User: The target is Mini-ribonuclease 3 from Oscillospiraceae. Where does this minibinder sit on it?

Target sequence: MNLENNNPKLISPLTLAFVGDGVYDLLVRKYLVNHHDLHVGELNKMKVKFVNCKSQAEFAKMLMPILTEEELSIYKRGRNASPKCTPKHGTVGDYHSATGFEALFGFLYLKGETDRIETLFNKIVESREITE

Starting binder: GIEELLRELIKIVIKVYREVKESGNEEAMKDFIELVKDFVFGYNFQIKEFKRSEDKEEGEKLLKKFLRVMIEEFEEFLEAFRKAEKKKKQ

Predicted complex (target, then binder):
């Protein structure tokens, strides 16, 4: 139930991460296809290097100083979220930087911030220059 | 300044390490080490951006902000760890 569709900051962080997972994956796929003449097997291997949880956690930290207060808040809500069907109360396992990363992209996408998404994604690409 | 923020960061990192180590929680230690690696990655990127910056005042502001938000990340990690440890004792 998304009674706050016109105000994405009120959408649950797990729902934002659900959206952001697809948004970020598509950005990576588009980037890789546009910048590499490789068969799909190799493109998939490169994509994993961008979308795996460790890379997303690193990218989240790299982006922090350029995030607005609202964006940082969305990230932290996603980072701290727990799945509803896996109740772990206040464990370190509830510290999911990758979920926060995805929630940020989901938030920006649902808000219609296409230029902002591109700005953040370009920083990610800069940090991971792909060579041979 | 940056030196003061780095000292503050080091203090919180040592504090988190010490508490996690004393707990014997191997998963928390792995998570903490990953947060440290994330910090190192982010810091290296910010230093490269600072060296390339034409506006050194703005570059210094961004580096300070990075350090401040990373201090928060470690503090909030410690808070989450402490809550998890408290619930184990209940």
């Amino acid at each position: 139930m998304n009674l706050e569709n016109n105000n994405p900051k009120l959408i649950s962080p797990l729902t934002l991460a659900f959206v952001g997972d697809g948004v970020y994956d598509l950005l990576v796929r588009k980037y890789l296809v546009n910048h590499h003449d490789l068969h799909v097997g190799e493109l998939n291997k490169m994509k994993v290097k961008f979308v795996n949880c460790k890379s997303q956690a690193e990218f989240a930290k790299m982006l922090m100083p350029i995030l607005t207060e609202e964006e940082l808040s969305i990230y932290k809500r996603g980072r701290n979220a727990s799945p509803k069907c896996t109740p772990k109360h206040g464990t370190v396992g509830d510290y999911h930087s990758a979920t926060g990363f995805e929630a940020l992209f989901g938030f920006l996408y649902l808000k219609g911030e296409t230029d902002r998404i591109e700005t953040l994604f370009n920083k990610i690409v800069e940090s991971r220059e792909i060579t041979e | 300044g940056i030196e003061e923020l780095l000292r503050e960061l080091i203090k919180i990192v040592i504090k988190v390490y010490r508490e996690v180590k004393e707990s014997g929680n191997e998963e928390a230690m792995k998570d903490f080490i990953e947060l440290v690696k994330d910090f190192v990655f982010g810091y290296n990127f910010q230093i490269k951006e600072f060296k390339r910056s034409e506006d050194k005042e703005e570059g210094e502001k961004l580096l300070k902000k990075f350090l401040r938000v990373m201090i928060e990340e470690f503090e909030e990690f410690l808070e989450a760890f402490r809550k998890a440890e408290k619930k184990k004792k209940q």

Advisor: Its second and third helices lie across a mostly helical surface, where target M62, M64 and P65 offer nonpolar contact and K54, K61 and R79 carry positive charge. All structures and binding outcomes here are computed, not measured. Each candidate is compared with the parent, the best binder so far.

User: What does F39A do to the binder?

Advisor: It ranks lower. F39, in helix 2, has no steady target contact, and alanine only grazes target K61. However, binder D38 loses its salt bridge to K61, and binder F41 loses target F59 and M62. The ring may support the helix's placement indirectly.

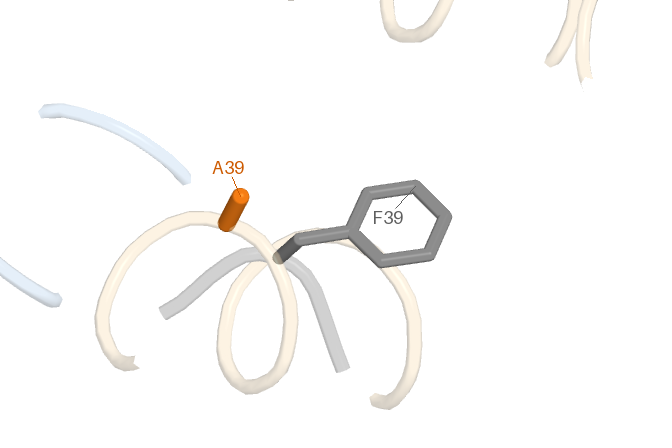
Binder substitution F39A, with no target residue near enough to draw; close-ups show old side chains gray, new ones orange and target residues blue. Only one of the repeated predictions is pictured each time, with dashes for its possible hydrogen bonds; the description keeps to bonds found in a majority of the models.

User: And its neighbor, D38S?

Advisor: The predicted effect is positive, making this the parent. Aspartate pairs with target K61 but sits near the negative E58. Serine gives up that salt bridge while still touching target A57 and E58, so relief from repulsion plausibly outweighs the loss.

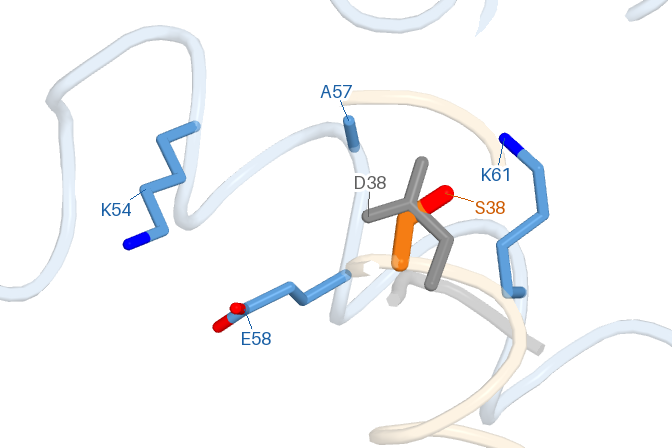
D38S with target K54, A57, E58 and K61.

User: What about E73M, in helix 3?

Advisor: It is far less likely to bind, by the model. Binder E73 forms salt bridges with target K61 and R79 and hydrogen bonds with Y75 and Y95. Methionine has no charge to offer that network, which probably explains why no reliable pose emerges.

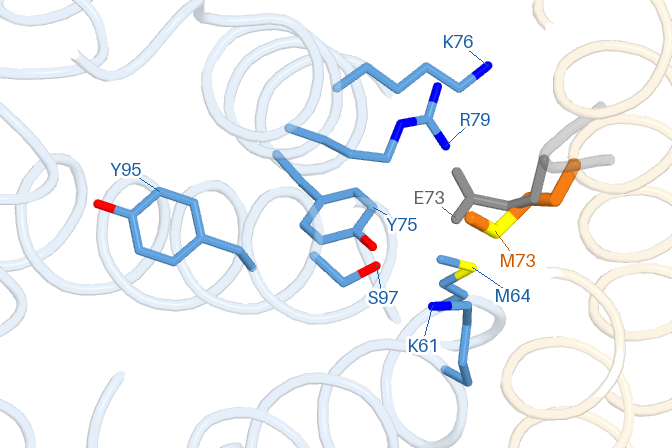
E73M with target K61, M64, Y75, K76, R79, Y95 and S97.

User: And E34S+E73M?

Advisor: This ranks far lower, with no dependable placement. Binder E34 only brushes target K54 in the parent. Since E73M alone produces a similar drop, we learn little about serine at 34.

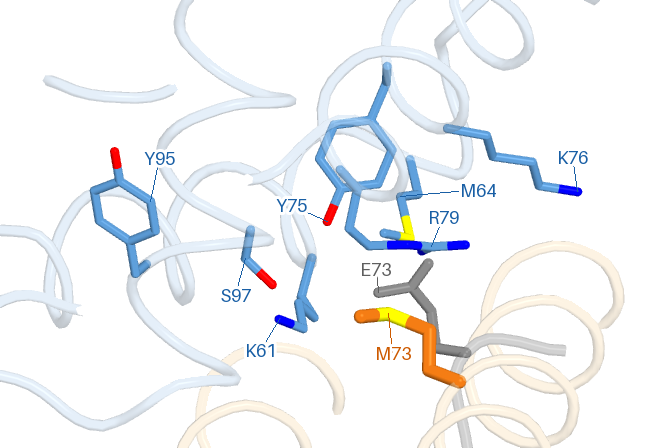
E73M with target K61, M64, Y75, K76, R79, Y95 and S97.

User: How does A28G+D31N+Q46R fare?

Advisor: It is predicted to be strongly deleterious, leaving the pose uncertain. In the parent, A28 grazes target V92, D31 hydrogen-bonds to target T91, and Q46 to the target's M62 backbone. Glycine might loosen helix 2, or either polar contact might suffer; the effects cannot be separated.

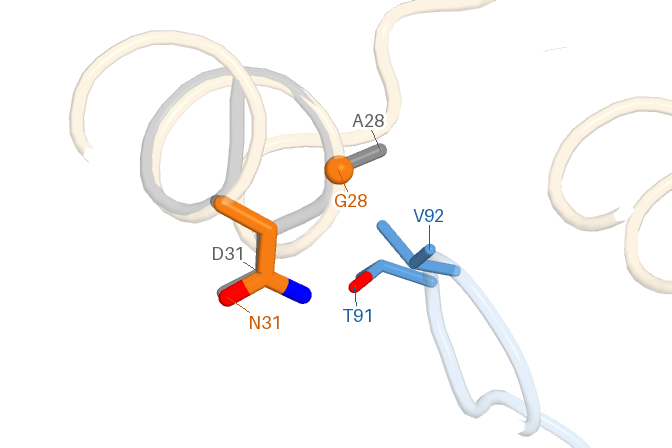
D31N and A28G laid onto the parent's pose, with target T91 and V92.

User: What about K48R?

Advisor: It is predicted to be neutral, so the parent stays. Both side chains rest against target I130, presumably through their similar hydrocarbon stems.

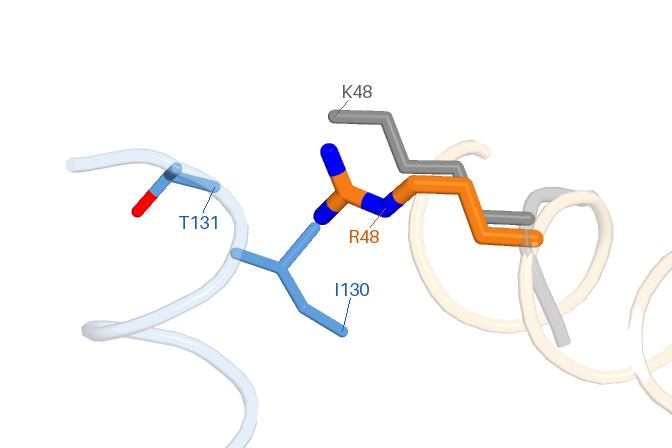
K48R with target I130 and T131.

User: And F45M+E73D+E76R?

Advisor: The predicted effect is strongly negative, and no trustworthy pose remains. Binder F45 normally covers target M62, S127 and I130, while E76 pairs with target K76 and R79. The candidate removes that ring, shortens the acid at 73 and puts a positive charge near positive partners. Any of these could contribute.

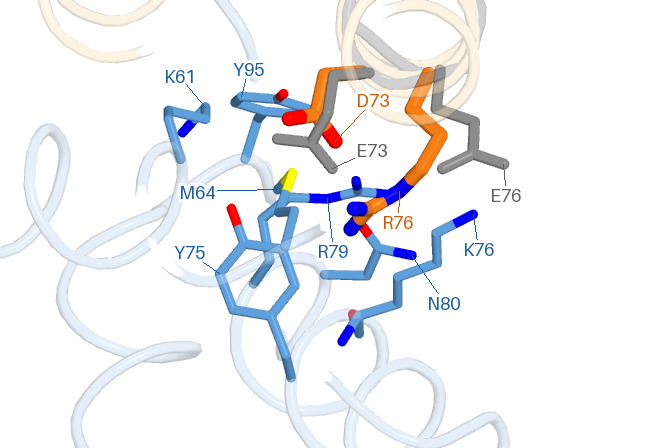
E73D and E76R laid onto the parent's pose, with target K61, M64, Y75, K76, R79, N80 and Y95.

User: What happens with E34S+G42A+K65R?

Advisor: It ranks higher and becomes the parent. Where glutamate hardly reaches target K54, serine hydrogen-bonds to both K54 and D94. Alanine at 42 sits against target K61 and M62, which glycine only skims. Arginine keeps lysine's hydrogen bonds to the target's P65 and L67 backbone and adds a salt bridge to target E69. Each looks useful, but none can take sole credit.

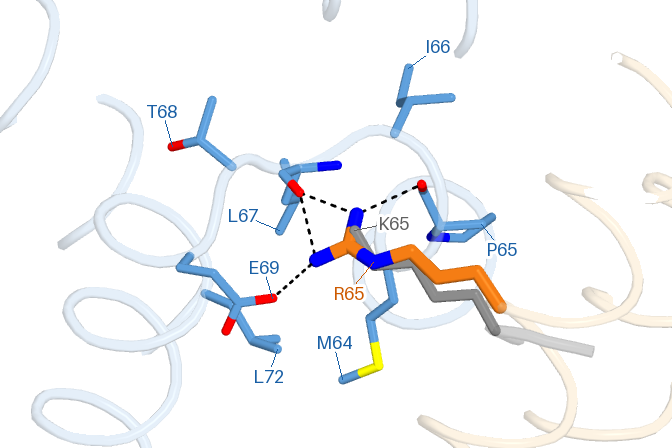
K65R with target M64, P65, I66, L67, T68, E69 and L72.

User: And F50Y?

Advisor: Its rank is about the same, and it is not kept. Neither ring makes steady contact with the target, so the added hydroxyl apparently has little to do.

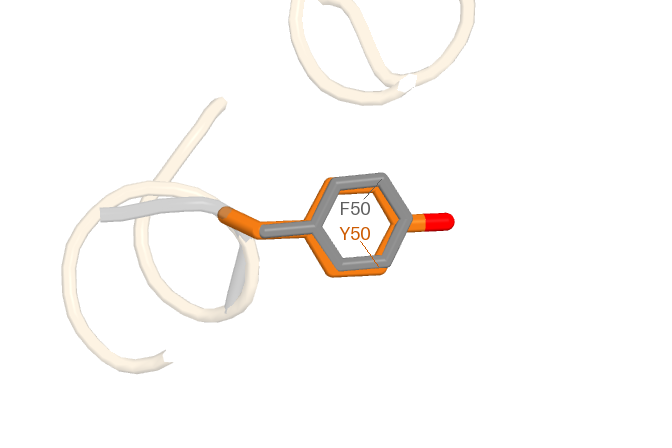
F50Y, with no target residue near enough to draw.

User: What about K48Y+E73R?

Advisor: By the model, binding is much less likely, and the placement is unreliable. Tyrosine replaces the lysine lying on target I130, while arginine reverses the charge facing target K61 and R79. Given E73M, the reversal is the likelier cause, though it is not isolated.

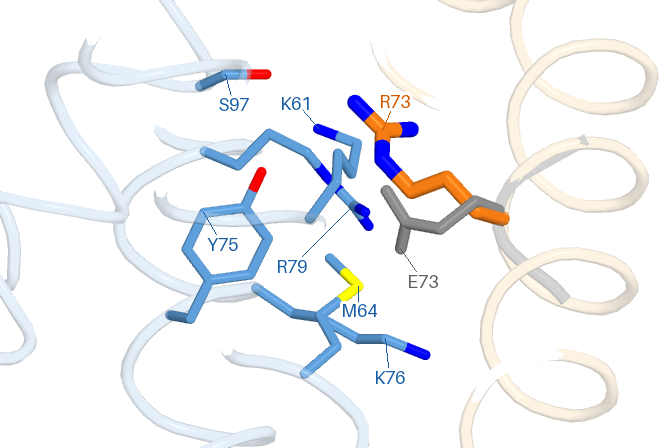
E73R laid onto the parent's pose, with target K61, M64, Y75, K76, R79 and S97.

User: And S34Q+F41I+R65H?

Advisor: This ranks far lower, without a credible pose. It alters three contact points: serine's hydrogen bonds, the ring against target E58, F59 and M62, and arginine's reach to target E69. Glutamine may be too long and the other replacements too short, but their shares are unknown.

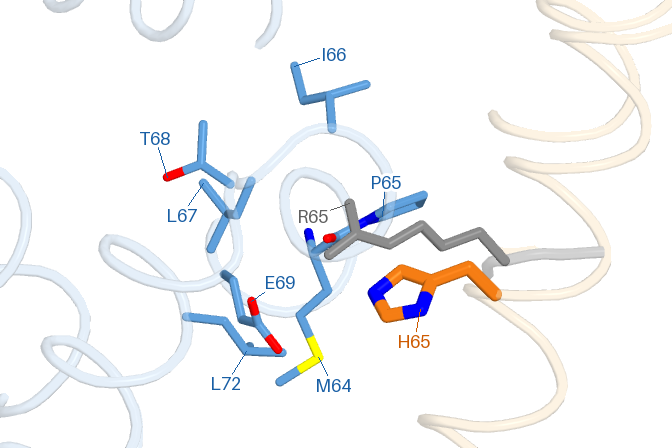
R65H with target M64, P65, I66, L67, T68, E69 and L72.

User: How does Q46H+V69L do?

Advisor: The pair is predicted to be beneficial and is carried forward. Histidine keeps glutamine's hydrogen bond to the target's M62 backbone and adds contact with P65. Leucine, like valine, touches target M64. Elsewhere, binder L62 gains target P65 and I66, and binder F41 gains S127, though binder E76 loses its salt bridge to target K76. Closer nonpolar packing may explain the net gain.

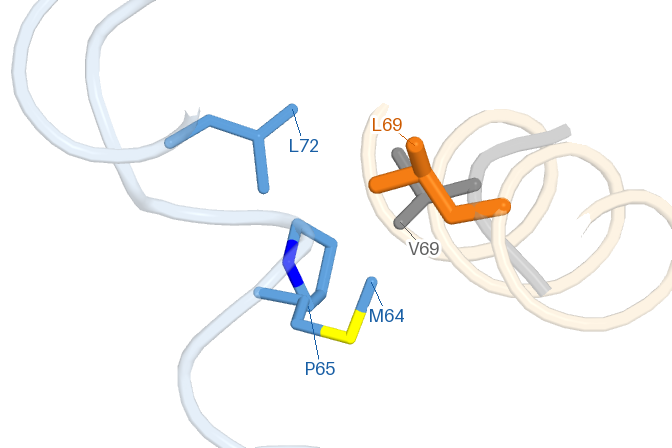
V69L with target M64, P65 and L72.

User: What about K48R+L62I?

Advisor: The predicted effect is negligible, so the parent stands. Arginine still lies on target I130, and isoleucine matches leucine's contacts with target P65 and I66, consistent with their equal size and nonpolar character.

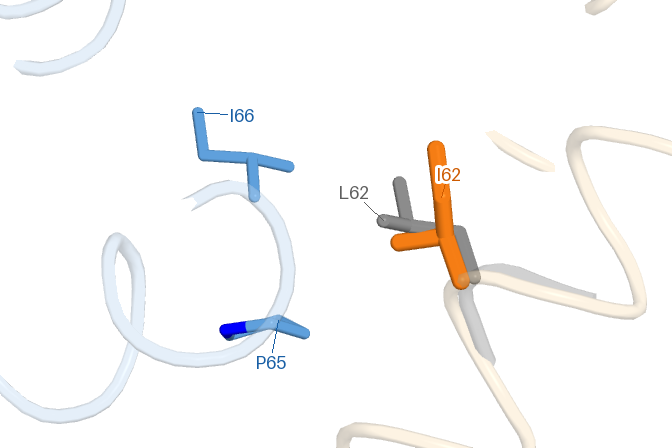
L62I with target P65 and I66.

User: And E49D+L62W+R65M?

Advisor: It is predicted to be highly deleterious. The shorter acid at 49 loses its salt bridge to target K123 yet stays near the negative E126. Tryptophan keeps target P65 but loses I66. Methionine also touches P65, but cannot make arginine's backbone hydrogen bonds or salt bridge. These losses probably add up, despite a new pairing between binder R52 and target E126.

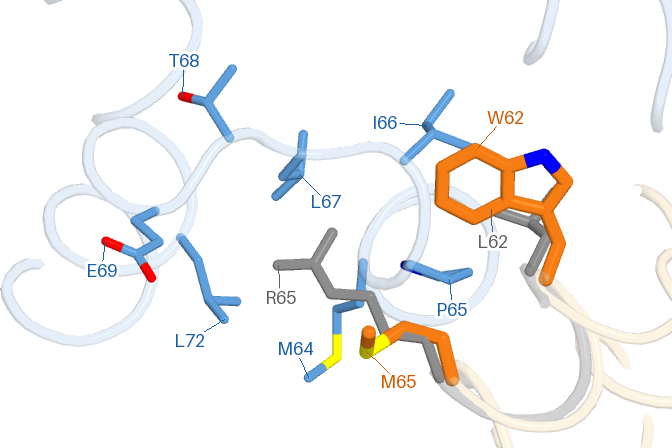
R65M and L62W with target M64, P65, I66, L67, T68, E69 and L72.

User: What does A42G+E49A+E73M do?

Advisor: It ranks much lower and has no reliable pose. It removes the methyl against target K61 and M62, the acid paired with target K123, and the acid between target K61 and R79. E73M could suffice, judging by its earlier result.

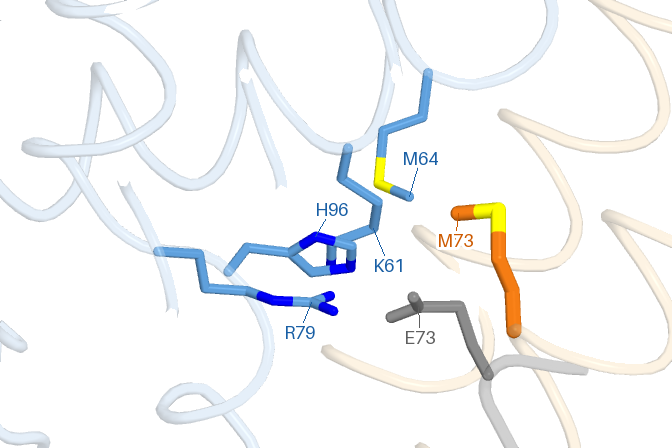
E73M with target K61, M64, R79 and H96.

User: And F41L?

Advisor: The predicted effect is negative. Phenylalanine spans target E58, F59, M62 and S127, whereas leucine reaches only E58. Binder A42 also loses target M62. This lone substitution suggests the patch needs the ring's breadth as well as its hydrophobicity.

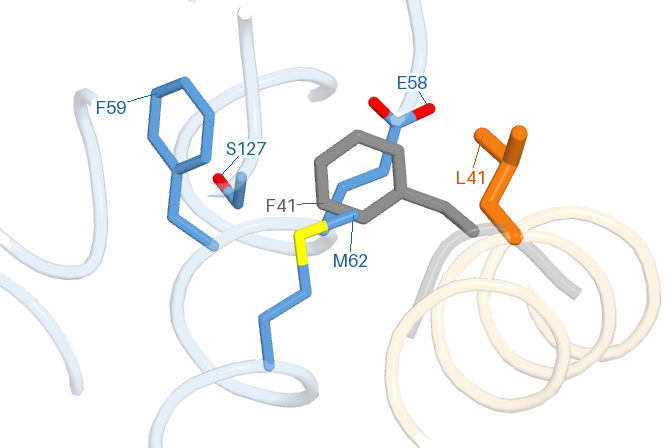
F41L with target E58, F59, M62 and S127.

User: What about D31Y+F66W?

Advisor: It is far less likely to bind, by the model. Aspartate hydrogen-bonds to target T91 and the V92 and G93 backbone; tyrosine merely leans on G93 and H96. Tryptophan keeps phenylalanine's contact with target P65 and adds a hydrogen bond to the K61 backbone, while binder E49 loses target K123. The lost polar contacts may be responsible, but neither substitution is tested alone.

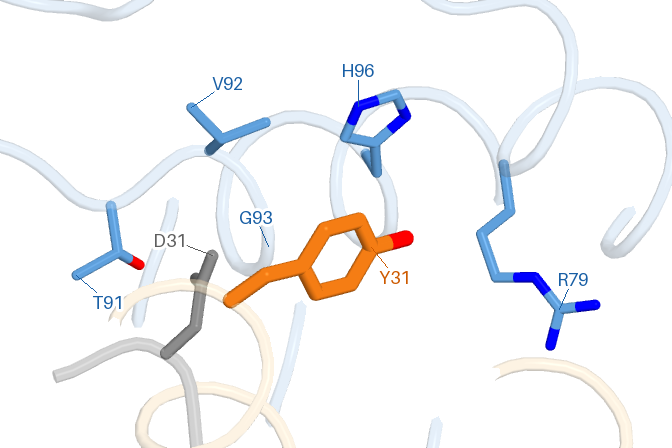
D31Y with target R79, T91, V92, G93 and H96.

User: Which design ranks highest overall?

Advisor: The one carrying E34S+D38S+G42A+Q46H+K65R+V69L. It ranks far above the start, with a confidently predicted interface.

Final binder: GIEELLRELIKIVIKVYREVKESGNEEAMKDFISLVKSFVFAYNFHIKEFKRSEDKEEGEKLLKRFLRLMIEEFEEFLEAFRKAEKKKKQ

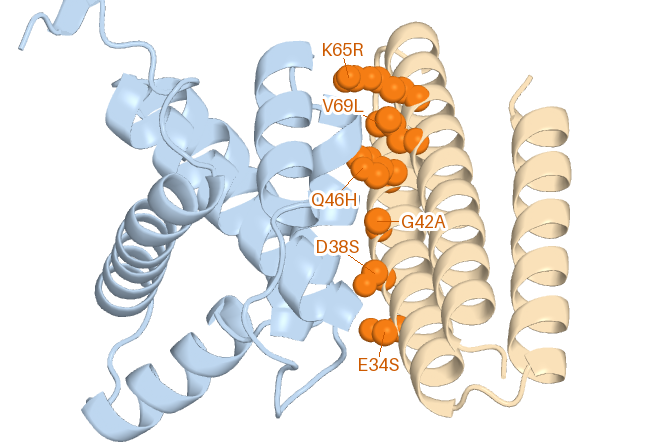
The final complex, with the target pale blue, the binder pale orange and side chains differing from the start as orange spheres.

User: So what does this target want from a binder?

Advisor: The predictions favor a nonpolar center bordered by well-matched polar groups. Single substitutions give the clearest evidence: glutamate at binder 73 for target K61 and R79, phenylalanine at 41 for target F59 and M62, serine over aspartate at 38 beside target E58, and phenylalanine at 39, seemingly as indirect support.

Combined substitutions give less certain support for binder A42, F45, H46 and L69 around target M62, M64 and P65. The same holds for hydrogen bonding from binder D31 and S34, and salt bridges from binder E49 and R65. Binder positions 48, 50 and 62 tolerate the conservative swaps tried.

The predictions argue against neutralizing or reversing the charge at binder 73, shrinking the rings at 39 and 41, placing an acid at 38, and trading polar contacts at the edges for hydrophobic bulk.